Changes to a nanobody against an ABM domain-containing protein

The target is an ABM domain-containing protein from Actinomycetota: MAIAVLVDNPAGSQEVYEKVRAQLGLDAPPGGIFHAAGPSPNGGWRVMEVWESEEDARRFREERLMPAFDAAGVPRPPSPPEIWQLHNYMT

The starting nanobody, numbered sequentially rather than by an antibody scheme: DVQLVESGGGLVQPGGSLRLSCVASGFTFSDYHMGWVRQAPGKGLEWVSYIFLGSLAWYADSVEGRFAISRDNAKNTLYLQMNRLKPEDTAVYYCAKEYKPGSAPRPSDENIAGQGTQVTVSS

Co-folded model of the target and the binder:
Amino acid sequence: MAIAVLVDNPAGSQEVYEKVRAQLGLDAPPGGIFHAAGPSPNGGWRVMEVWESEEDARRFREERLMPAFDAAGVPRPPSPPEIWQLHNYMT
Amino acid sequence: DVQLVESGGGLVQPGGSLRLSCVASGFTFSDYHMGWVRQAPGKGLEWVSYIFLGSLAWYADSVEGRFAISRDNAKNTLYLQMNRLKPEDTAVYYCAKEYKPGSAPRPSDENIAGQGTQVTVSS
């Protein structure tokens, strides 16, 4: 079942985001459907994603994303992401 | 009525391990995100770990690599394996249920229904 992921990071910024992105490489993550990132309306940085499955999101997070945060020397977001199941999505 | 019953806490030396369990009833366990929240002496509530419906999980930086959250949906049970325990991990640990499906995950008394289990790490 497809899922949505929302991360609001009050300490985030375009600069921080790009540092992490530089560590991830160019390969599209398996099961990634959608990725959008920008300034949060509440301050900081917001990332929104859609994944084909919870397992695809887990593999990306564990195998690529968390190592990318560590390699970039950037603190991880201080709270869990908001995650929910999707009935439908359109791109 | 939602019930969350925590167990498995105790007194251990630094570097030790404990496994916490939480048995849930009064709701469809498999439909809800679950988590562990702790409260150290004189401190507020703090998310320790959070698990989606299956195996996707999140951990606070302070416990990453040492703690492992898991769930058994057939048994309505949430687990927290705690390894390489430090004095800073001393707290009451509470099992937490997501307040509403899709809500922003926040530690609050709305997520907690049990008495918690005390973990004390001291030499």

Nothing here is measured; both the structures and the effects on binding are computed predictions.

The first mutant, Y to M at position 50 and F to M at position 52, has lower predicted affinity than the starting design, which remains the template. There, binder Y50 rests on target loop residue P80, and binder F52 on target strand residue I83. The mutant cannot be placed reliably on the target. Flexible methionines may be poor substitutes for flat rings on these nonpolar side chains.

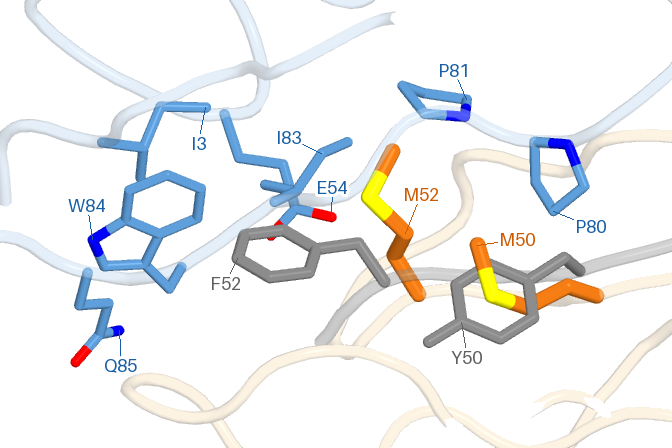
Binder F to M at position 52 and Y to M at position 50 near target P80 and I83, with old side chains gray, new ones orange and target residues blue. These views use one predicted model apiece and draw its polar contacts as dashes; only those that persist from model to model count as bonds in the text.

With L to Y at position 53 and G to K at position 102 in place, predicted binding stays level. Binder Y53 keeps the leucine's contact with target Q85, reaches target W84 and adds a backbone hydrogen bond to target E54. Binder K102 meets target E82, which the glycine only grazes, and binder H33 gains a hydrogen bond to the target I83 backbone, while binder P105 loses target E82. The added contacts bring no net benefit, and the template stays.

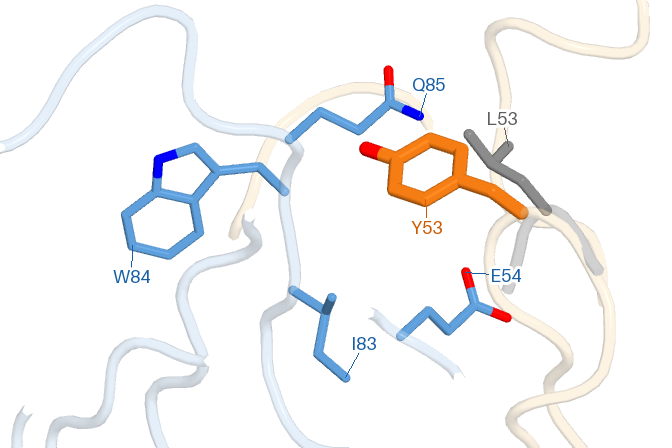
Binder L to Y at position 53, with target E54, I83, W84 and Q85.

For this binder, F to R at position 52 with G to R at position 102 is predicted to hinder binding. No dependable binding geometry emerges. The ring of binder F52 covers target I83, and a charged arginine plausibly suits that hydrocarbon surface less well.

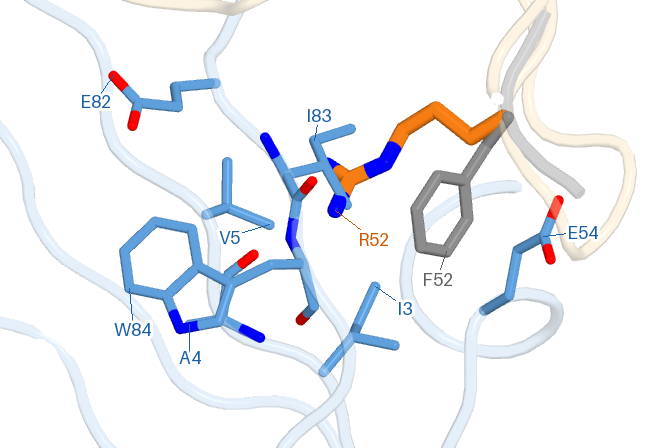
Binder F to R at position 52, overlaid on the template's pose, with target I3, V5, E82 and I83.

The mutant with G to E at position 54 and P to S at position 105 has higher predicted affinity and becomes the template. Binder E54 keeps the glycine's backbone hydrogen bond to target E54, in a helix, and now also lies against that residue, bringing like charges close. Binder S105 gives up the proline's contacts with target P80, P81 and E82. These contacts do not readily explain the gain.

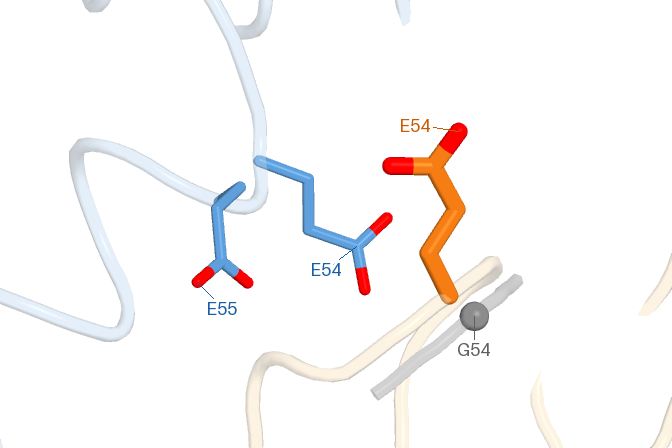
Binder G to E at position 54, with target E54 and E55.

With F to I at position 52, Y to F at position 99 and G to V at position 102, predicted binding falls sharply. In the template, binder F52 spans target P81 and I83, binder Y99 brushes target P80, and binder G102 has no lasting contact. The mutant's placement is uncertain. Losing the ring at position 52 is a likely contributor, suggesting that hydrophobicity alone is not enough there.

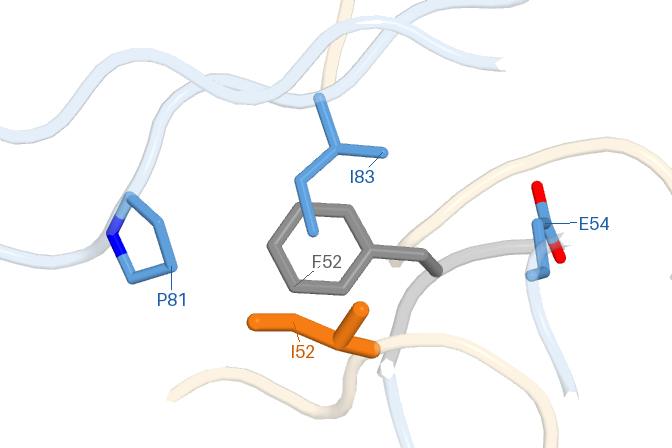
Binder F to I at position 52, with target E54, P81 and I83.

Changing Y to H at position 50, S to M at position 55 and W to S at position 58 is predicted to hinder binding greatly, and leaves no trustworthy pose. In the template, binder W58 lies along target S79, P80 and P81 and hydrogen-bonds to the S79 backbone, binder Y50 shares target P80, and binder S55 hydrogen-bonds to target E55. Prolines stack well on aromatic faces, so trading tryptophan for serine probably removes much of the hold on this loop.

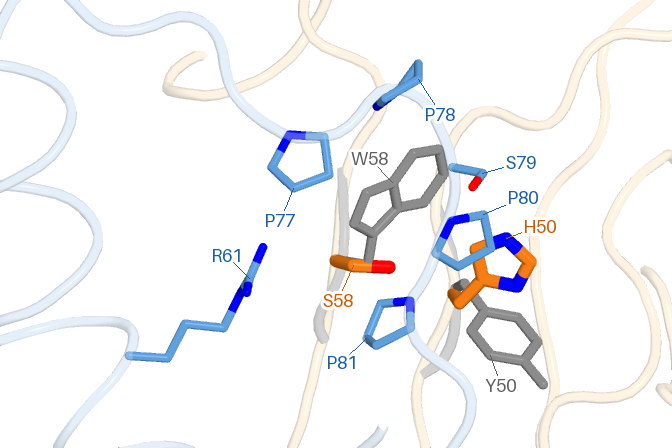
Binder W to S at position 58 and Y to H at position 50, overlaid on the template's pose, with target P78, S79, P80 and P81.

The mutant with E to H at position 54, S to E at position 55 and G to Y at position 102 has lower computed affinity than the template. Binder E54 and S55 both make backbone hydrogen bonds to target E54, but the mutant is too loosely placed to show what survives. A glutamate at position 55 may be repelled by target E55, to which the serine also bonds.

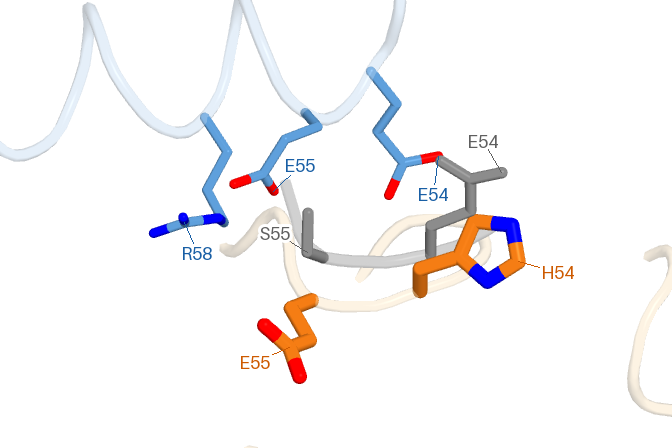
Binder S to E at position 55 and E to H at position 54, with target E54, E55 and R58.

With H to F at position 33 and Y to F at position 50 in place, modelled binding falls. Binder residue 33 only skims target I83 in either form, and binder F50 sits on target P80 as the tyrosine does. Both changes remove polar groups, but the contacts leave the loss unexplained.

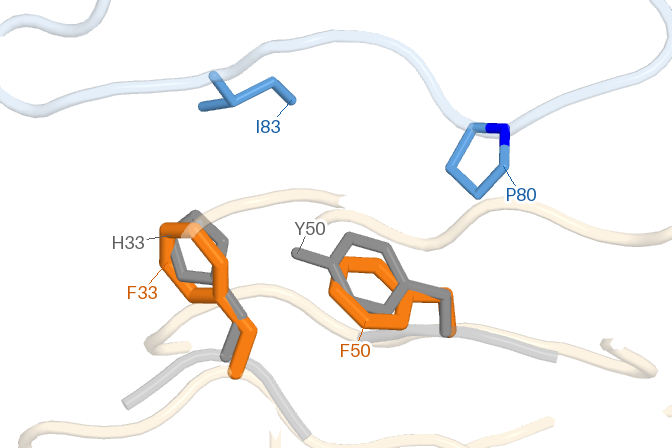
Binder Y to F at position 50 and H to F at position 33, with target P80 and I83.

For this binder, F to I at position 52 with L to F at position 56 is expected to hinder binding severely. Binder L56 nestles between target E54, A57 and R58 on the helix and target I83 on the strand, which binder F52 also touches. The mutant finds no convincing pose. A rigid phenylalanine may fit the leucine's niche poorly, though the ring lost at position 52 could also be responsible.

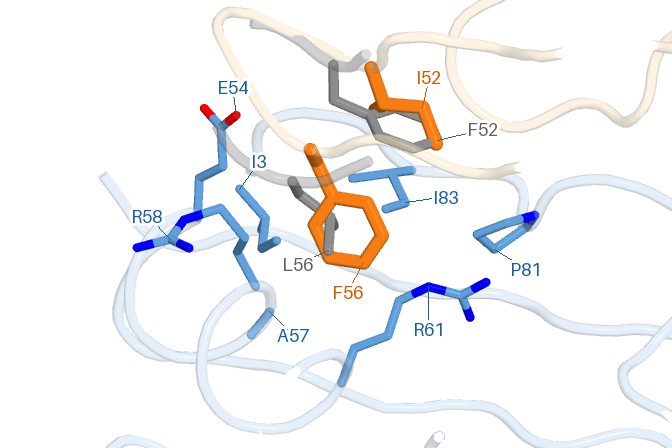
Binder L to F at position 56 and F to I at position 52, with target E54, A57, R58, P81 and I83.

The mutant with S to Y at position 55, L to E at position 56 and W to M at position 58 has far lower predicted affinity, and its position on the target is unresolved. It puts an acid where binder L56 meets target E54 and I83, and removes the binder tryptophan that covers target S79 to P81. Charge repulsion and lost stacking are both plausible causes.

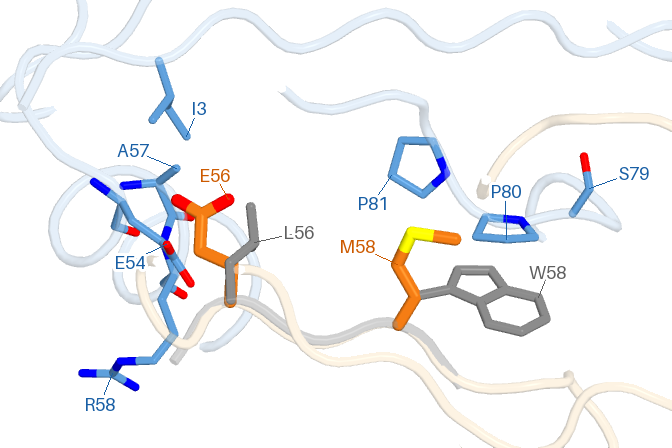
Binder W to M at position 58 and L to E at position 56, overlaid on the template's pose, with target E54, R58, S79, P80 and P81.

With E to G at position 54 and P to I at position 107, predicted binding falls. Binder G54 keeps the backbone hydrogen bond to target E54 but loses both the packing and the nearby like charge. Binder residue 107 has no stable contact in either form, and binder W47 gains target P80. Either the lost packing or a less rigid binder loop could be the cause.

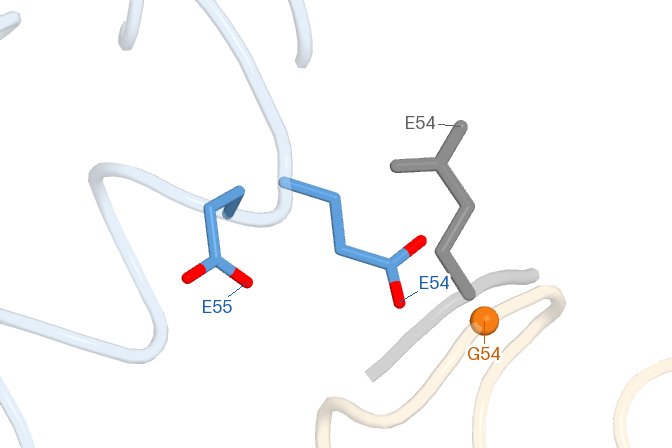
Binder E to G at position 54, with target E54 and E55.

Changing H to G at position 33, G to S at position 102 and N to Q at position 111 is predicted to help binding greatly, and this mutant becomes the template. None of the new residues holds a contact with the target, and of the old ones only binder H33 grazes it, at I83. The gains lie elsewhere: binder W47, Y50 and F52 reach target P80, I83 and Q85, respectively. Removing the histidine may give these rings room to settle, but no single change can be credited.

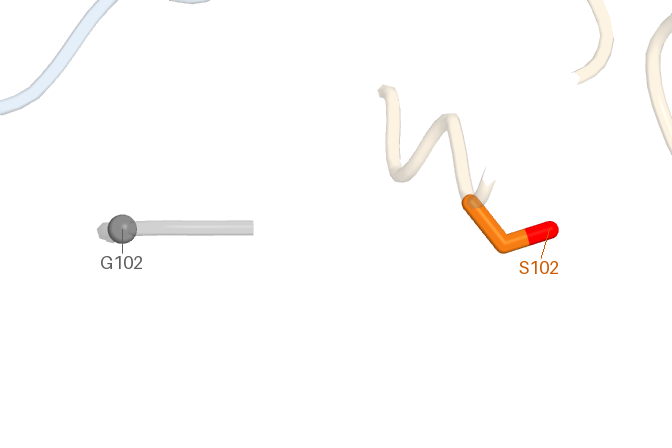
Binder G to S at position 102, with the earlier binder overlaid on the mutant's pose and no target residue near enough to draw.

The mutant with E to S at position 54 and L to H at position 56 has far lower predicted affinity than the new template. Binder S54 hydrogen-bonds to target E54. Binder H56 still touches target E54 and R58, but loses target A57, I83 and the leucine's backbone hydrogen bond. The pose shifts, drawing binder Y50 off target I83 and binder F52 off target E54 and W84 toward P81. The polar histidine seems unable to bridge helix and strand.

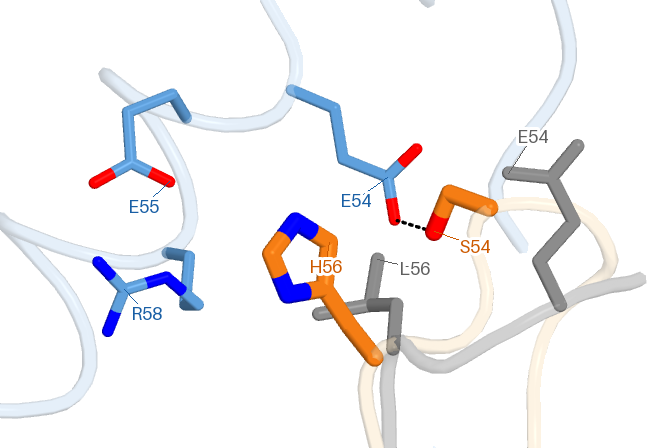
Binder L to H at position 56 and E to S at position 54 near target E54, E55 and R58, with the earlier binder overlaid on the mutant's pose.

With L to Y at position 53 and S to T at position 105 in place, computed binding falls steeply. Binder Y53 adds target I83 and W84 to the leucine's contact with Q85, while binder residue 105 stays unengaged. However, binder Y50 loses target I83, and binder F52 trades target E54 and W84 for P81. The same tyrosine appears in the earlier neutral mutant, so any crowding of these rings may depend on the template.

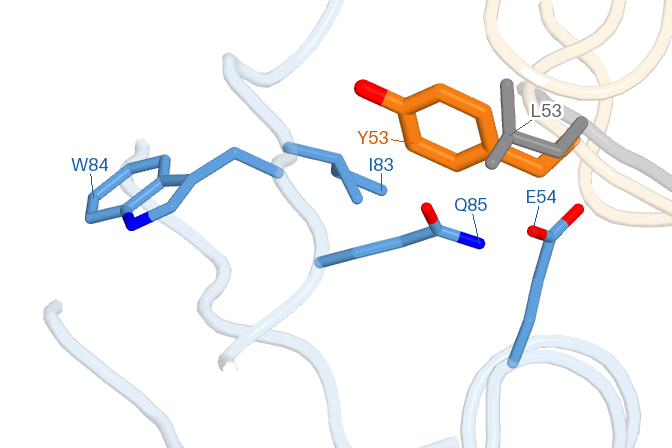
Binder L to Y at position 53, beside target E54, I83, W84 and Q85.

For this binder, S to Y at position 55, L to V at position 56 and Y to R at position 99 together hinder predicted binding. Binder Y55 lies against target E55 without the serine's hydrogen bond to it, and the shorter binder V56 misses target A57. Binder Y99 covers target P80, P81 and E82 in this template, whereas R99 holds none of them. Binder P101 also leaves target E82, so the cost is probably spread across the interface.

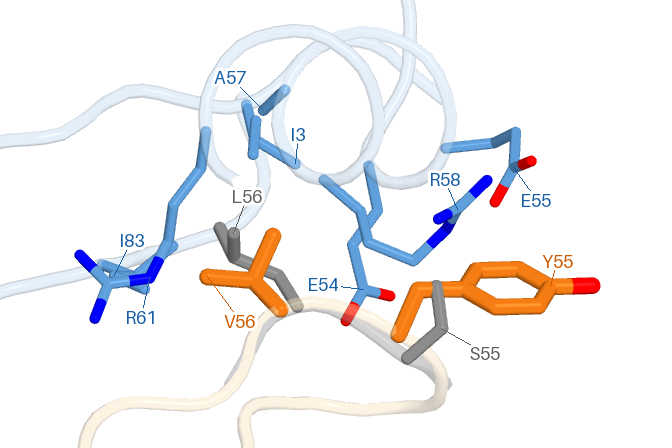
Binder L to V at position 56 and S to Y at position 55, with target E54, E55, A57, R58 and I83.

The mutant with L to Y at position 53, E to R at position 54 and L to K at position 56 has far lower modelled affinity, with no reliable placement. Each replaced residue makes a backbone hydrogen bond to target E54. Positive charges might seem to suit that acid, but a lysine at position 56 would also face nonpolar target A57 and I83, probably at a cost.

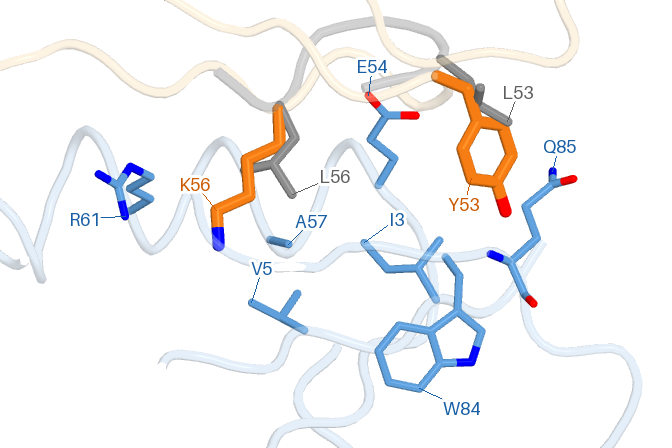
Binder L to K at position 56 and L to Y at position 53, overlaid on the template's pose, with target E54, A57, W84 and Q85.

With E to G at position 54 and P to S at position 101, predicted binding stays level, and the template is kept. Binder G54 retains the backbone hydrogen bond to target E54. Binder S101 only brushes target E82, where the proline rests, while binder Y99 loses target P80 and P81 and binder S55 loses target R58. These contacts and the binder's glutamate side chain appear dispensable here.

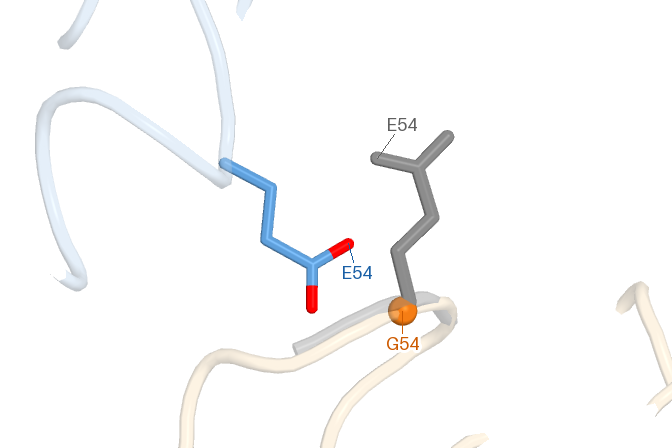
Binder E to G at position 54, with target E54.

Changing Y to L at position 50, S to Y at position 55 and Y to F at position 99 is predicted to hinder binding greatly. Binder L50 keeps target P80 but loses I83, binder Y55 again lacks the hydrogen bond to target E55, and binder F99 disengages. Binder W47 also leaves target P80, and binder A57 loses its backbone hydrogen bond to target R61. The hold on loop, strand and helix seems to loosen together.

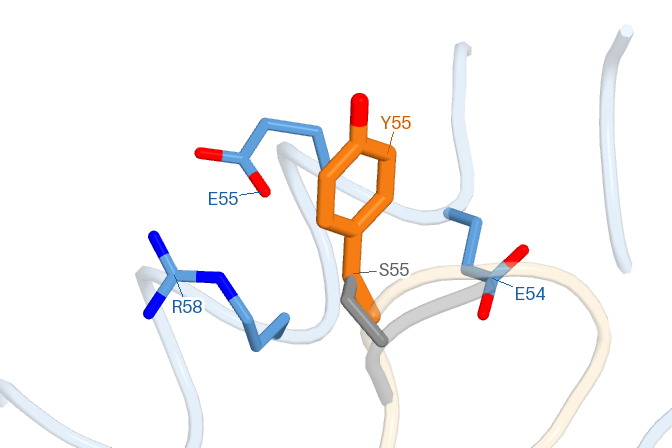
Binder S to Y at position 55, with target E54, E55 and R58.

The best design carries H to G at position 33, G to E at position 54, G to S at position 102, P to S at position 105 and N to Q at position 111. Its predicted binding is far better than the start's, with moderate confidence in the modelled interface.

Its sequence: DVQLVESGGGLVQPGGSLRLSCVASGFTFSDYGMGWVRQAPGKGLEWVSYIFLESLAWYADSVEGRFAISRDNAKNTLYLQMNRLKPEDTAVYYCAKEYKPSSASRPSDEQIAGQGTQVTVSS

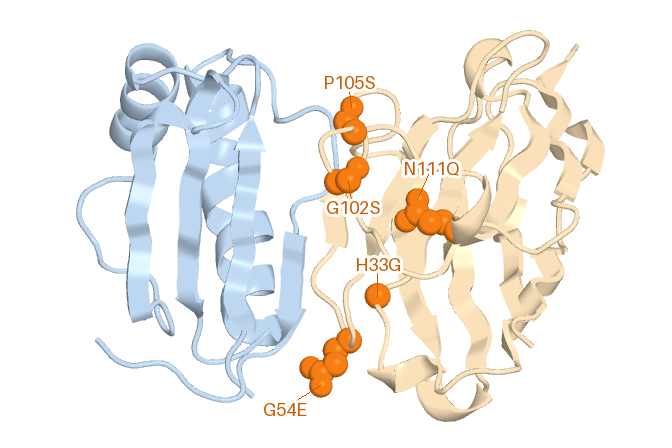
The whole final complex, with the target pale blue, the binder pale orange and side chains that differ from the start as orange spheres.

Every mutant combines changes, so preferences at single positions are inferences. The predictions favor aromatic side chains over the target's proline-rich loop and the strand after it: binder W58 along target P78 to P81, binder Y50 on target P80 and I83, and binder F52 on target I83 to Q85, supported by binder W47. Against the helix, they favor leucine at binder position 56, bridging target A57 and I83, a small hydrogen-bonding serine at 55 facing target E55, and backbone hydrogen bonds from binder positions 53 to 56 to target E54. The salt bridge from binder E64 to target R76 appears in both the starting and final designs but is untested.

The predictions disfavor mutants that remove the rings at binder positions 50, 52 or 58, put a large or acidic residue at 55, or replace the leucine at 56 with a charged, polar, bulkier or shorter side chain. They favor keeping this core intact and varying its surroundings, where a smaller side chain may let the existing rings fit more closely.